Target: HTH gntR-type domain-containing protein, from an Acidobacteriota bacterium (possibly one domain of it): MTVEIRTNGGCTTMYEPLLARIRSEFVEMPGLHLTLPQAQRLWGLDERTCREILTALVDMRFLARRRNGSFARAPAGG

Starting nanobody, 120 residues numbered sequentially along the chain: QVQLQESGGGLVQAGGSLRLSCAASGRTDSIDRYAWFRQTPGKEREFVAAINWDGTFSLYADSVKGRLTISRGNAKNTVSLQMNVLKPDDTAVYYCAAVEDTIDRSRSYWGQGTQVTVSS

Predicted complex (target, then binder):
């Protein structure tokens, strides 16, 4: 799989640490579920940034979208 | 280091009310938000409600919305969960959590839990 990485400063300074923080919060708080607007308010993020991070975590199969549109930890194989 | 102590649990009839309290001590000035979770035997912990450090924003699990209210307590470093119209399905151990964010991770601290039992 080929990934285009833009890491040469400026345009991605927030994504990697922020992605790690948000992932960590779902690890630390099992059963947490948030809609996009709730996540924006809880973390103080604009819609685009919040959507990109949550979507990336869904694409990695760490999170899943629930029927009500919220994001939660993907079901573990157990 | 943050320590949390829940109180206010007990036995109540369906339709009744309880008020849970959580007192935080230690290095509480770095806490970004507080939350309540609950757990029944054999199940994973379930999110109930969260509130930011200054009490200006709260959110709730769908299963408790409209019945449970999280709030900052009048005493400093406290958070409360007002529980109304309780149902047998609300029976669980209720845990208070405090969350501290850094640039690249969240850290949580947990209390020992308080039992809530709702009889039908």
């Amino acid at each position: 799989m080929t990934v285009e990485i833009r890491t040469n400063g400026g345009c991605t300074t927030m994504y990697e640490p922020l992605l790690a923080r948000i992932r960590s919060e779902f690890v630390e708080m099992p059963g947490l579920h948030l809609t996009l607007p709730q996540a924006q308010r809880l973390w103080g993020l604009d819609e685009r940034t919040c959507r990109e991070i949550l979507t990336a975590l869904v694409d990695m199969r760490f999170l899943a979208r629930r029927r009500n549109g919220s994001f939660a930890r993907a079901p573990a194989g157990g | 280091q943050v320590q949390l102590q829940e109180s206010g649990g007990g036995l109540v009839q369906a339709g009744g009310s309880l008020r849970l309290s959580c007192a935080a001590s230690g290095r509480t000035d770095s806490i970004d938000r507080y939350a309540w979770f609950r757990q029944t035997p054999g199940k994973e912990r379930e999110f109930v409600a969260a509130i930011n450090w200054d009490g200006t924003f709260s959110l709730y699990a769908d299963s408790v919305k409209g019945r449970l209210t999280i709030s900052r307590g009048n005493a400093k470093n406290t958070v409360s969960l007002q529980m109304n119209v309780l149902k047998p399905d609300d029976t669980a151990v209720y845990y208070c959590a405090a969350v501290e964010d850094t640039i690249d991770r969240s850290r949580s601290y947990w209390g020992q839990g308080t039992q809530v039992t709702v009889s039908s």

Structures and outcomes alike are computed here: each result is a predicted change in binding, and none has been measured.

## F57T

The F57T mutant, edited in CDR2, is superior to the starting design by a large margin in the score, and it becomes the baseline. Phe57 lies against the target's Arg41 and Leu42, both on a helix. Thr57 keeps only the contact with Arg41. Elsewhere, the binder's Leu59 loses its contact with the target's Leu34, while Phe37 reaches Gly31, Phe47 pairs backbone to backbone with Gly31, and the backbone of Ser108 hydrogen-bonds to Glu28. A smaller, more polar side chain probably suits the neighbourhood of the charged Arg41 better than a bulky aromatic ring, although the gains elsewhere may matter as much.

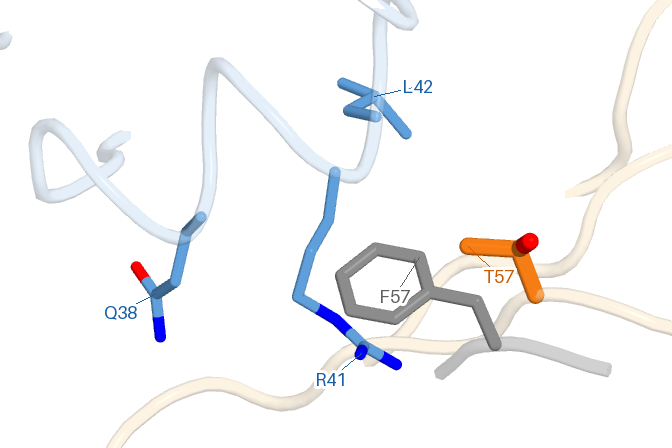
F57T beside the target's Gln38, Arg41 and Leu42, with the old side chain in gray, the new one in orange and the target's residues in blue. Dashes in these pictures mark polar contacts in a single prediction; the text counts only contacts that most of the models share.

## S106D

The S106D mutant is far inferior to the baseline by the score, so Ser106 stays. This CDR3 residue sits against the target's Ser24 and Glu25, on a helix, and its backbone hydrogen-bonds to Ser24. With Asp106 the model gives no reliable placement, so the new contacts cannot be read. Asp is larger than Ser and brings a negative charge towards Glu25, which carries the same charge; either could plausibly be at fault.

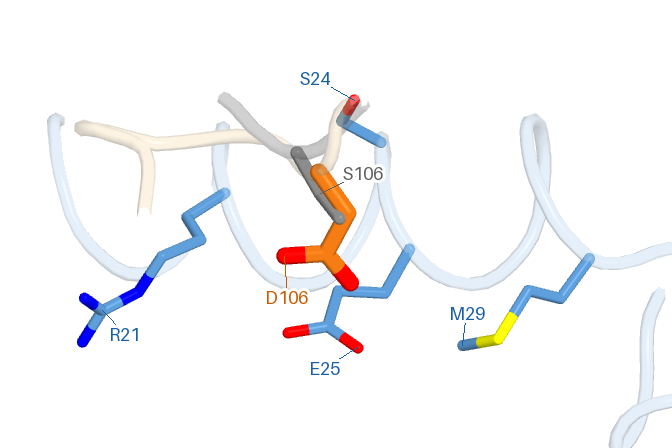
S106D, laid onto the pose of the earlier design, near the target's Arg21, Ser24, Glu25 and Met29.

## S106N

With the S106N mutant, the modelled interface again deteriorates severely, and the baseline is unchanged. Asn106 replaces the same small serine beside the target's Ser24 and Glu25, and again the model settles on no dependable pose. Asn is close to Asp in size but carries no charge. Like-charge repulsion therefore cannot be the whole story at this position, and the extra bulk is the more likely common cause.

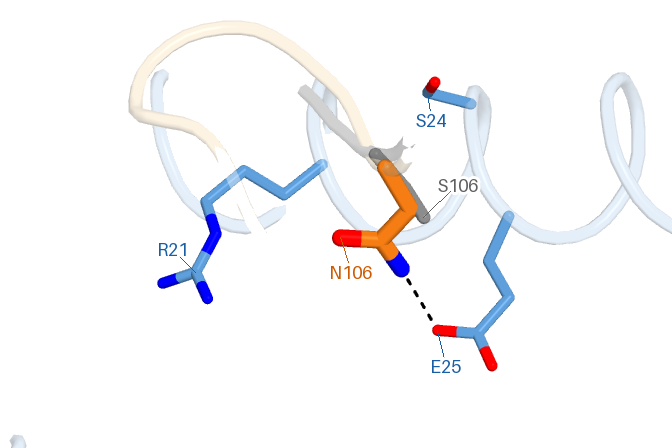
S106N near the target's Arg21, Ser24 and Glu25.

## D104P

The D104P mutant is inferior by a wide margin, and Asp104 is retained. In the baseline this CDR3 residue rests against the target's Pro17 and forms a backbone-to-backbone hydrogen bond with Arg21. Pro104 loses both and has only a marginal contact with Arg21. The binder's Asp32 and Asp101 gain salt bridges to Arg21, yet these do not rescue the score. Arg33 also moves close to Arg21, which has the same charge, and Ser106 loses its contact with Ser24. Proline's ring restricts the backbone, which may be what disturbs this part of the loop.

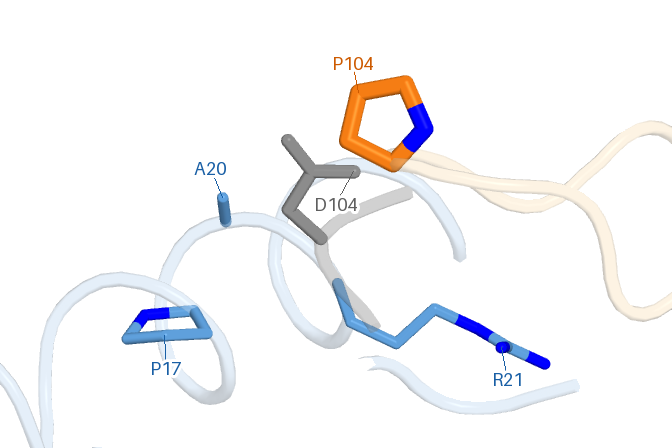
D104P near the target's Pro17, Ala20 and Arg21.

## S108N

The S108N mutant fares far worse than the baseline by the score, and the edit is dropped. Ser108, near the end of CDR3, is heavily engaged with the target's Glu28: its backbone hydrogen-bonds to that residue, and its side chain bonds to both the backbone and the side chain of Glu28. Asn108 is also polar, but it comes without a trustworthy pose. Polarity alone evidently does not preserve the arrangement, and the larger side chain may simply not fit.

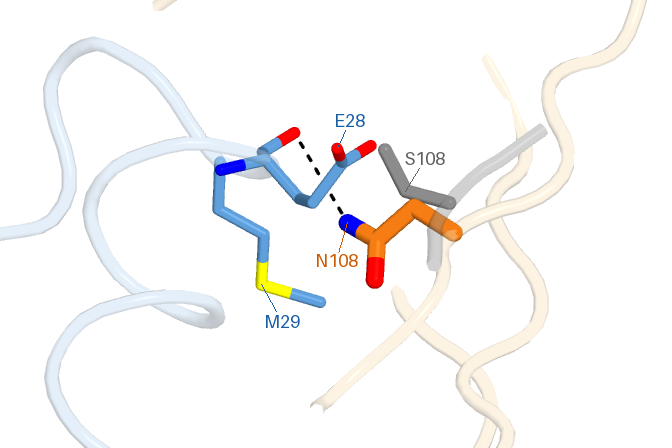
S108N near the target's Glu28 and Met29.

## S106R

For the S106R mutant, the modelled interface deteriorates greatly, so the baseline keeps Ser106. The new side chain is long and positively charged, and the target's Glu25 and Glu28 are both nearby and acidic. On charge alone the edit looks attractive, but the model offers no confident placement for Arg106. The likely reading is that bulk at this position costs more than a favourable charge can return.

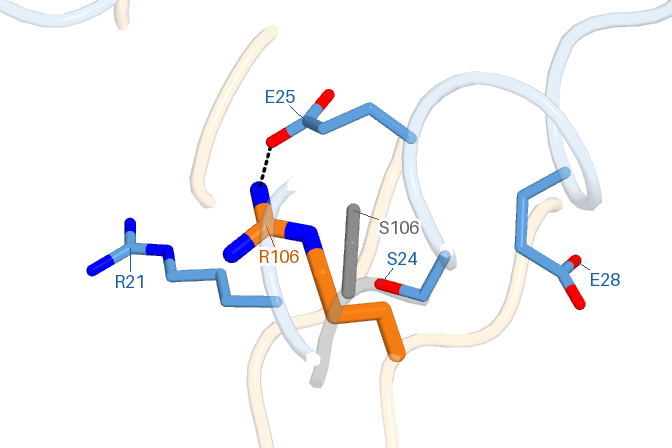
S106R near the target's Arg21, Ser24, Glu25 and Glu28.

## S106Y

The S106Y mutant is much inferior by the score and is not carried forward. Here the serine facing the target's Ser24 and Glu25 gives way to a large aromatic side chain that still has a hydroxyl group. Once more the predicted pose is too uncertain to interpret. Keeping a hydroxyl does not help, which again fits a site with little room to spare.

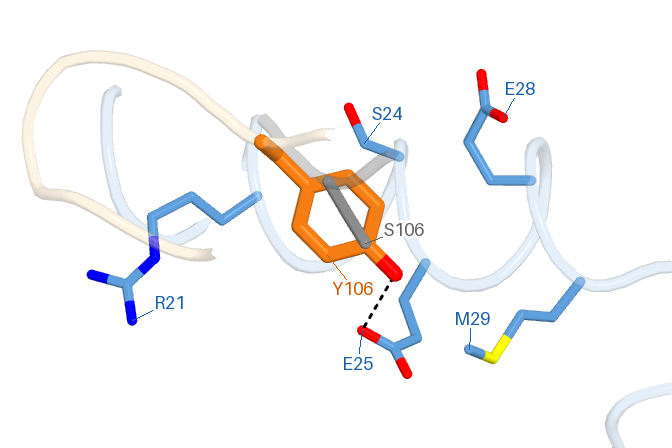
S106Y near the target's Arg21, Ser24, Glu25, Glu28 and Met29.

## S58Q

The S58Q mutant is level with the baseline, which therefore stands. Residue 58 is in CDR2, where its backbone hydrogen-bonds to the target's Arg41. Gln58 makes the same backbone bond, and no other change in contacts appears. Since the side chain takes no part in that bond, a longer polar one is probably tolerated without adding anything.

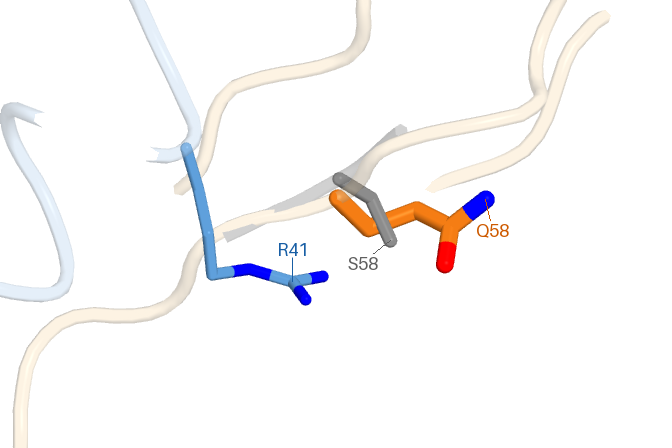
S58Q near the target's Arg41.

## V99L

With the V99L mutant, the modelled interface deteriorates, though less drastically than in the CDR3 failures so far, and Val99 is kept. Val99 makes a hydrophobic contact with the target's loop residue Met29. Leu99 keeps that contact and adds one with Glu25, while the binder's Ser108 gains a contact with Glu28. More contact does not mean a better score here. One possible reason is that the larger greasy side chain now presses against a charged glutamate.

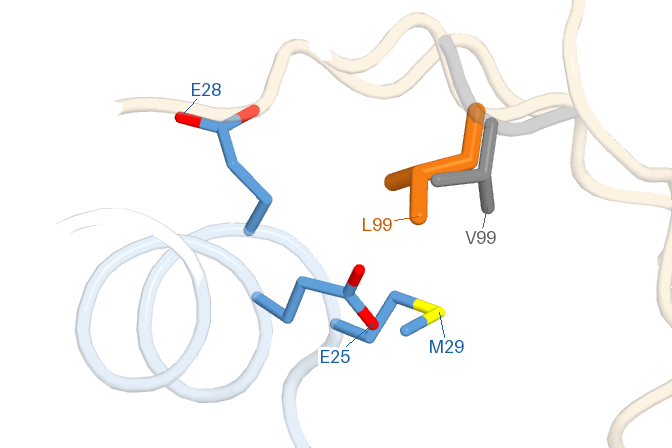
V99L near the target's Glu25, Glu28 and Met29.

## D104G

The D104G mutant is far inferior to the baseline, and Asp104 remains. Glycine has no side chain to rest against the target's Pro17, and the backbone pairing shifts from Arg21 to Pro17. The binder's Ser106 now touches Arg21 and Ser108 touches Glu28, but Phe47 loses its backbone bond with Gly31. Where proline stiffens the loop, glycine loosens it. Both remove the aspartate side chain and both lose the pairing with Arg21, so either loss could account for the result.

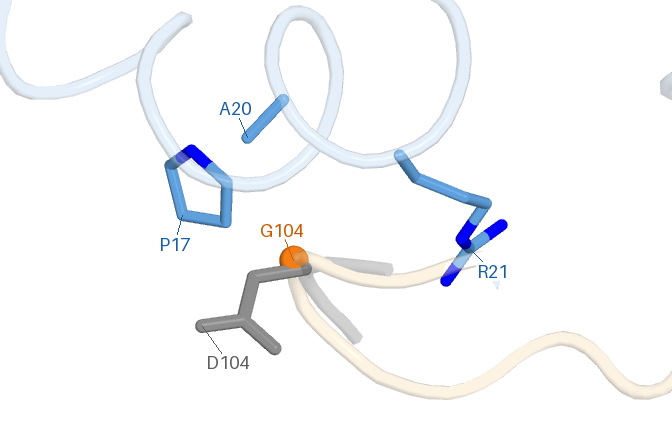
D104G near the target's Pro17, Ala20 and Arg21.

## S108P

The S108P mutant brings a severe deterioration by the score, and Ser108 is retained. The baseline serine bonds to the target's Glu28 through both its backbone and its side chain. Pro108 cannot offer the side-chain hydrogen bonds, and its ring constrains the backbone. The model gives no reliable pose, so which loss matters more is unclear.

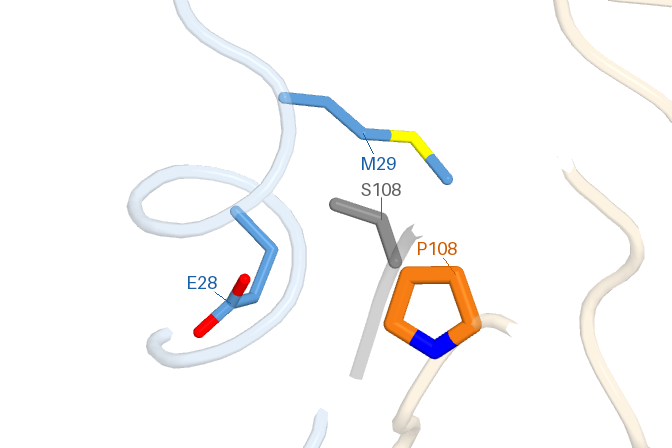
S108P near the target's Glu28 and Met29.

## S106A

The S106A mutant is superior to the baseline by the score, and Ala106 is carried forward. Its own contacts are unchanged: the backbone still hydrogen-bonds to the target's Ser24, and the residue still lies against Ser24 and Glu25. The one listed gain is a contact between the binder's Ser108 and Glu28. The serine hydroxyl makes no hydrogen bond to the target in the baseline, so removing it probably spares a polar group from being buried without a partner.

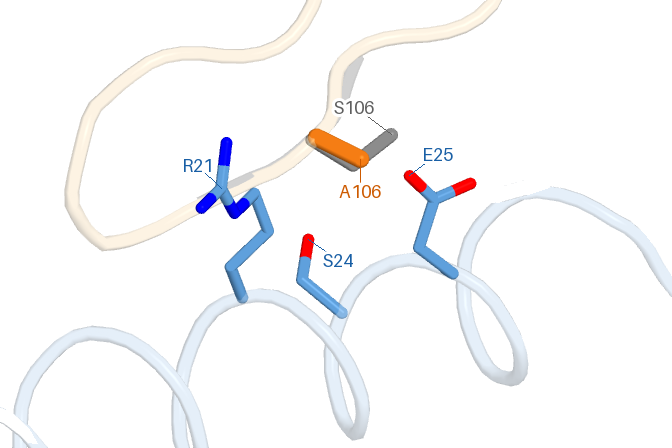
S106A near the target's Arg21, Ser24 and Glu25.

## S58Y

The S58Y mutant performs on a par with the new baseline, which is left as it is. In this baseline Ser58 has only a faint contact with the target's Arg41, whereas the backbone of Tyr58 hydrogen-bonds to it. That apparent gain does not show in the score. The position seems to accept a large aromatic side chain as readily as a polar chain, presumably because it is not tightly enclosed.

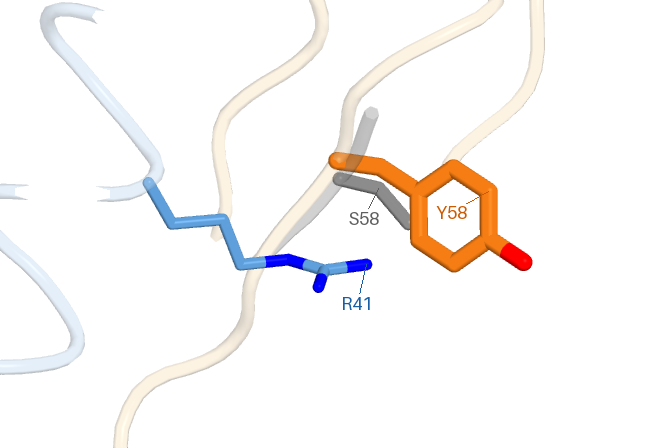
S58Y near the target's Arg41.

## A106K

For the A106K mutant, the modelled interface becomes far worse, so Ala106 stays. Lysine puts a long, positively charged chain where a methyl group sits against the target's Ser24 and Glu25. As with arginine, the nearby acidic residue does not compensate, and no dependable pose emerges. Size remains the simplest explanation, because charged and uncharged bulky residues fail alike.

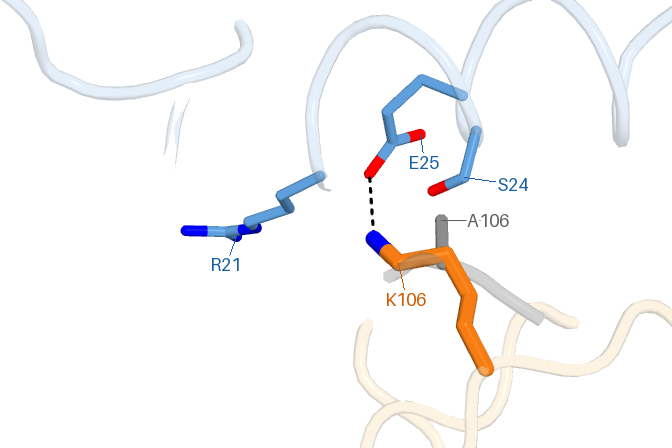
A106K near the target's Arg21, Ser24 and Glu25.

## S58A

The S58A mutant is inferior to the baseline, and Ser58 is kept. The contacts do not explain this: Ala58 gains a backbone hydrogen bond to the target's Arg41, where Ser58 has only a slight contact. What alanine lacks, and serine, glutamine and tyrosine all have, is a polar group on the side chain. That may be what counts here, but no listed contact confirms it.

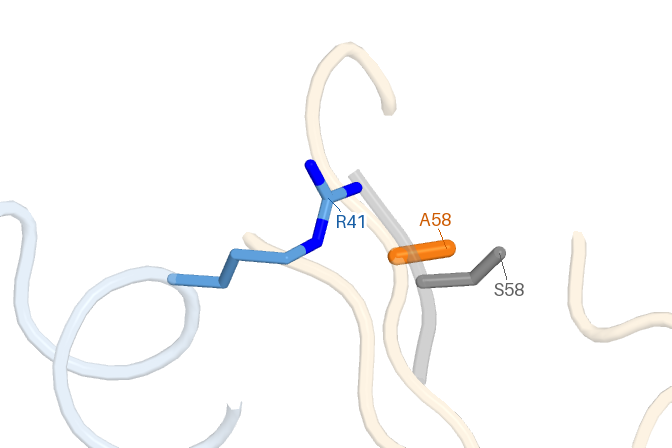
S58A near the target's Arg41.

## R107Y

The R107Y mutant is far inferior by the score, and Arg107 stays in the baseline. This CDR3 arginine has only a slight contact with the target's Glu28, so a large effect is not obvious from the contacts. Tyr107 has no trustworthy pose. The edit removes a positive charge near an acidic residue, which may contribute, but with a single substitution tried the cause stays open.

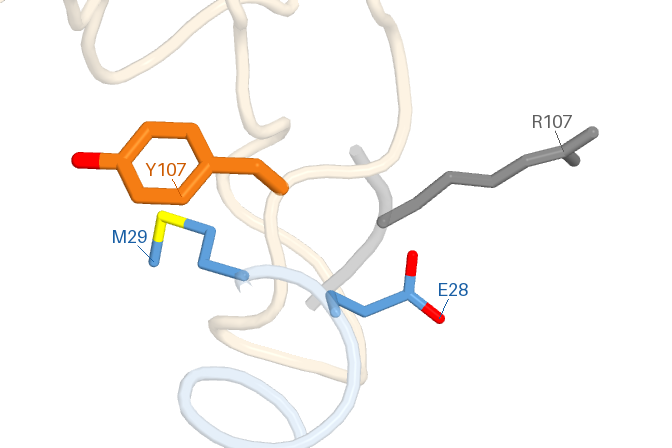
R107Y, laid onto the pose of the earlier design, near the target's Glu28 and Met29.

## S108A

The S108A mutant is superior to the baseline, and Ala108 is adopted. The edit gives up both side-chain hydrogen bonds to the target's Glu28, yet the backbone bond and the close contact with Glu28 remain. The binder's Trp110 also gains a side-chain hydrogen bond to the backbone of Glu28. That new bond may offset part of the loss, and a small nonpolar side chain appears to suit this tight contact.

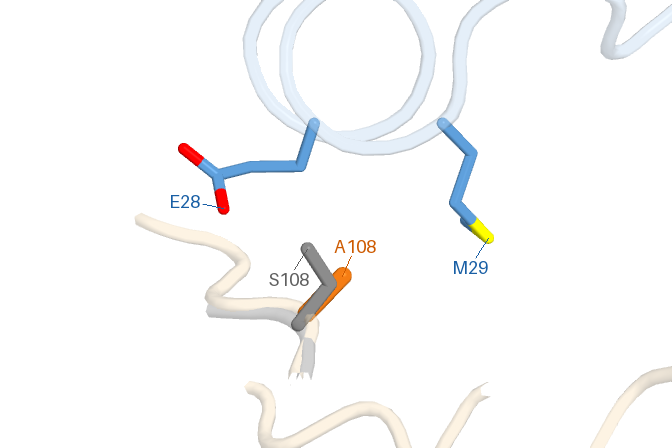
S108A near the target's Glu28 and Met29.

## The best design

The best design overall carries F57T + S106A + S108A, and by the score it is far superior to the starting nanobody. Its modelled interface is a confident one.

Final nanobody: QVQLQESGGGLVQAGGSLRLSCAASGRTDSIDRYAWFRQTPGKEREFVAAINWDGTTSLYADSVKGRLTISRGNAKNTVSLQMNVLKPDDTAVYYCAAVEDTIDRARAYWGQGTQVTVSS

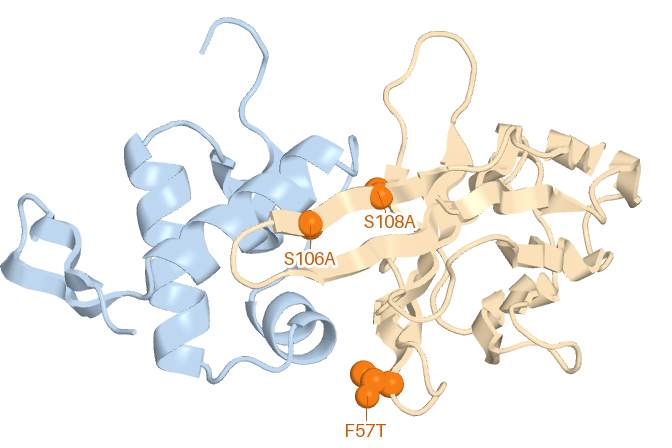
The whole final complex, with the target in pale blue, the binder in pale orange, and the side chains that differ from the start as orange spheres.

## What this target wants from a binder

The predictions favor a CDR3 that lies close along the target's helix from Pro17 to Glu28 and holds it largely through backbone hydrogen bonds. Positions 106 and 108 call for small side chains. Alanine scores best at both, serine is acceptable, and every larger residue tried is far worse, whatever its charge; proline at 108 also fails. Extra charge aimed at Glu25 or Glu28 is no remedy for lost fit.

Asp104 is best left alone, since both proline and glycine disrupt its contacts with Pro17 and Arg21. Val99 suits Met29 better than the larger leucine does. Arg107 also appears worth keeping, though only one replacement supports this and the reason is unclear.

In CDR2, threonine is favored over phenylalanine at position 57, beside Arg41. Position 58 is tolerant, with a tentative preference for a side chain that has a polar group. Around these, Arg33 forms a salt bridge with Glu25, and Phe37, Phe47 and Leu59 supply hydrophobic contacts to the Met29–Leu32 loop and to Leu42. None of those four was varied, so their value is inferred from the modelled contacts alone.

The broader lesson is that a longer list of contacts does not guarantee a better score: fit in the tight CDR3 positions appears to matter more.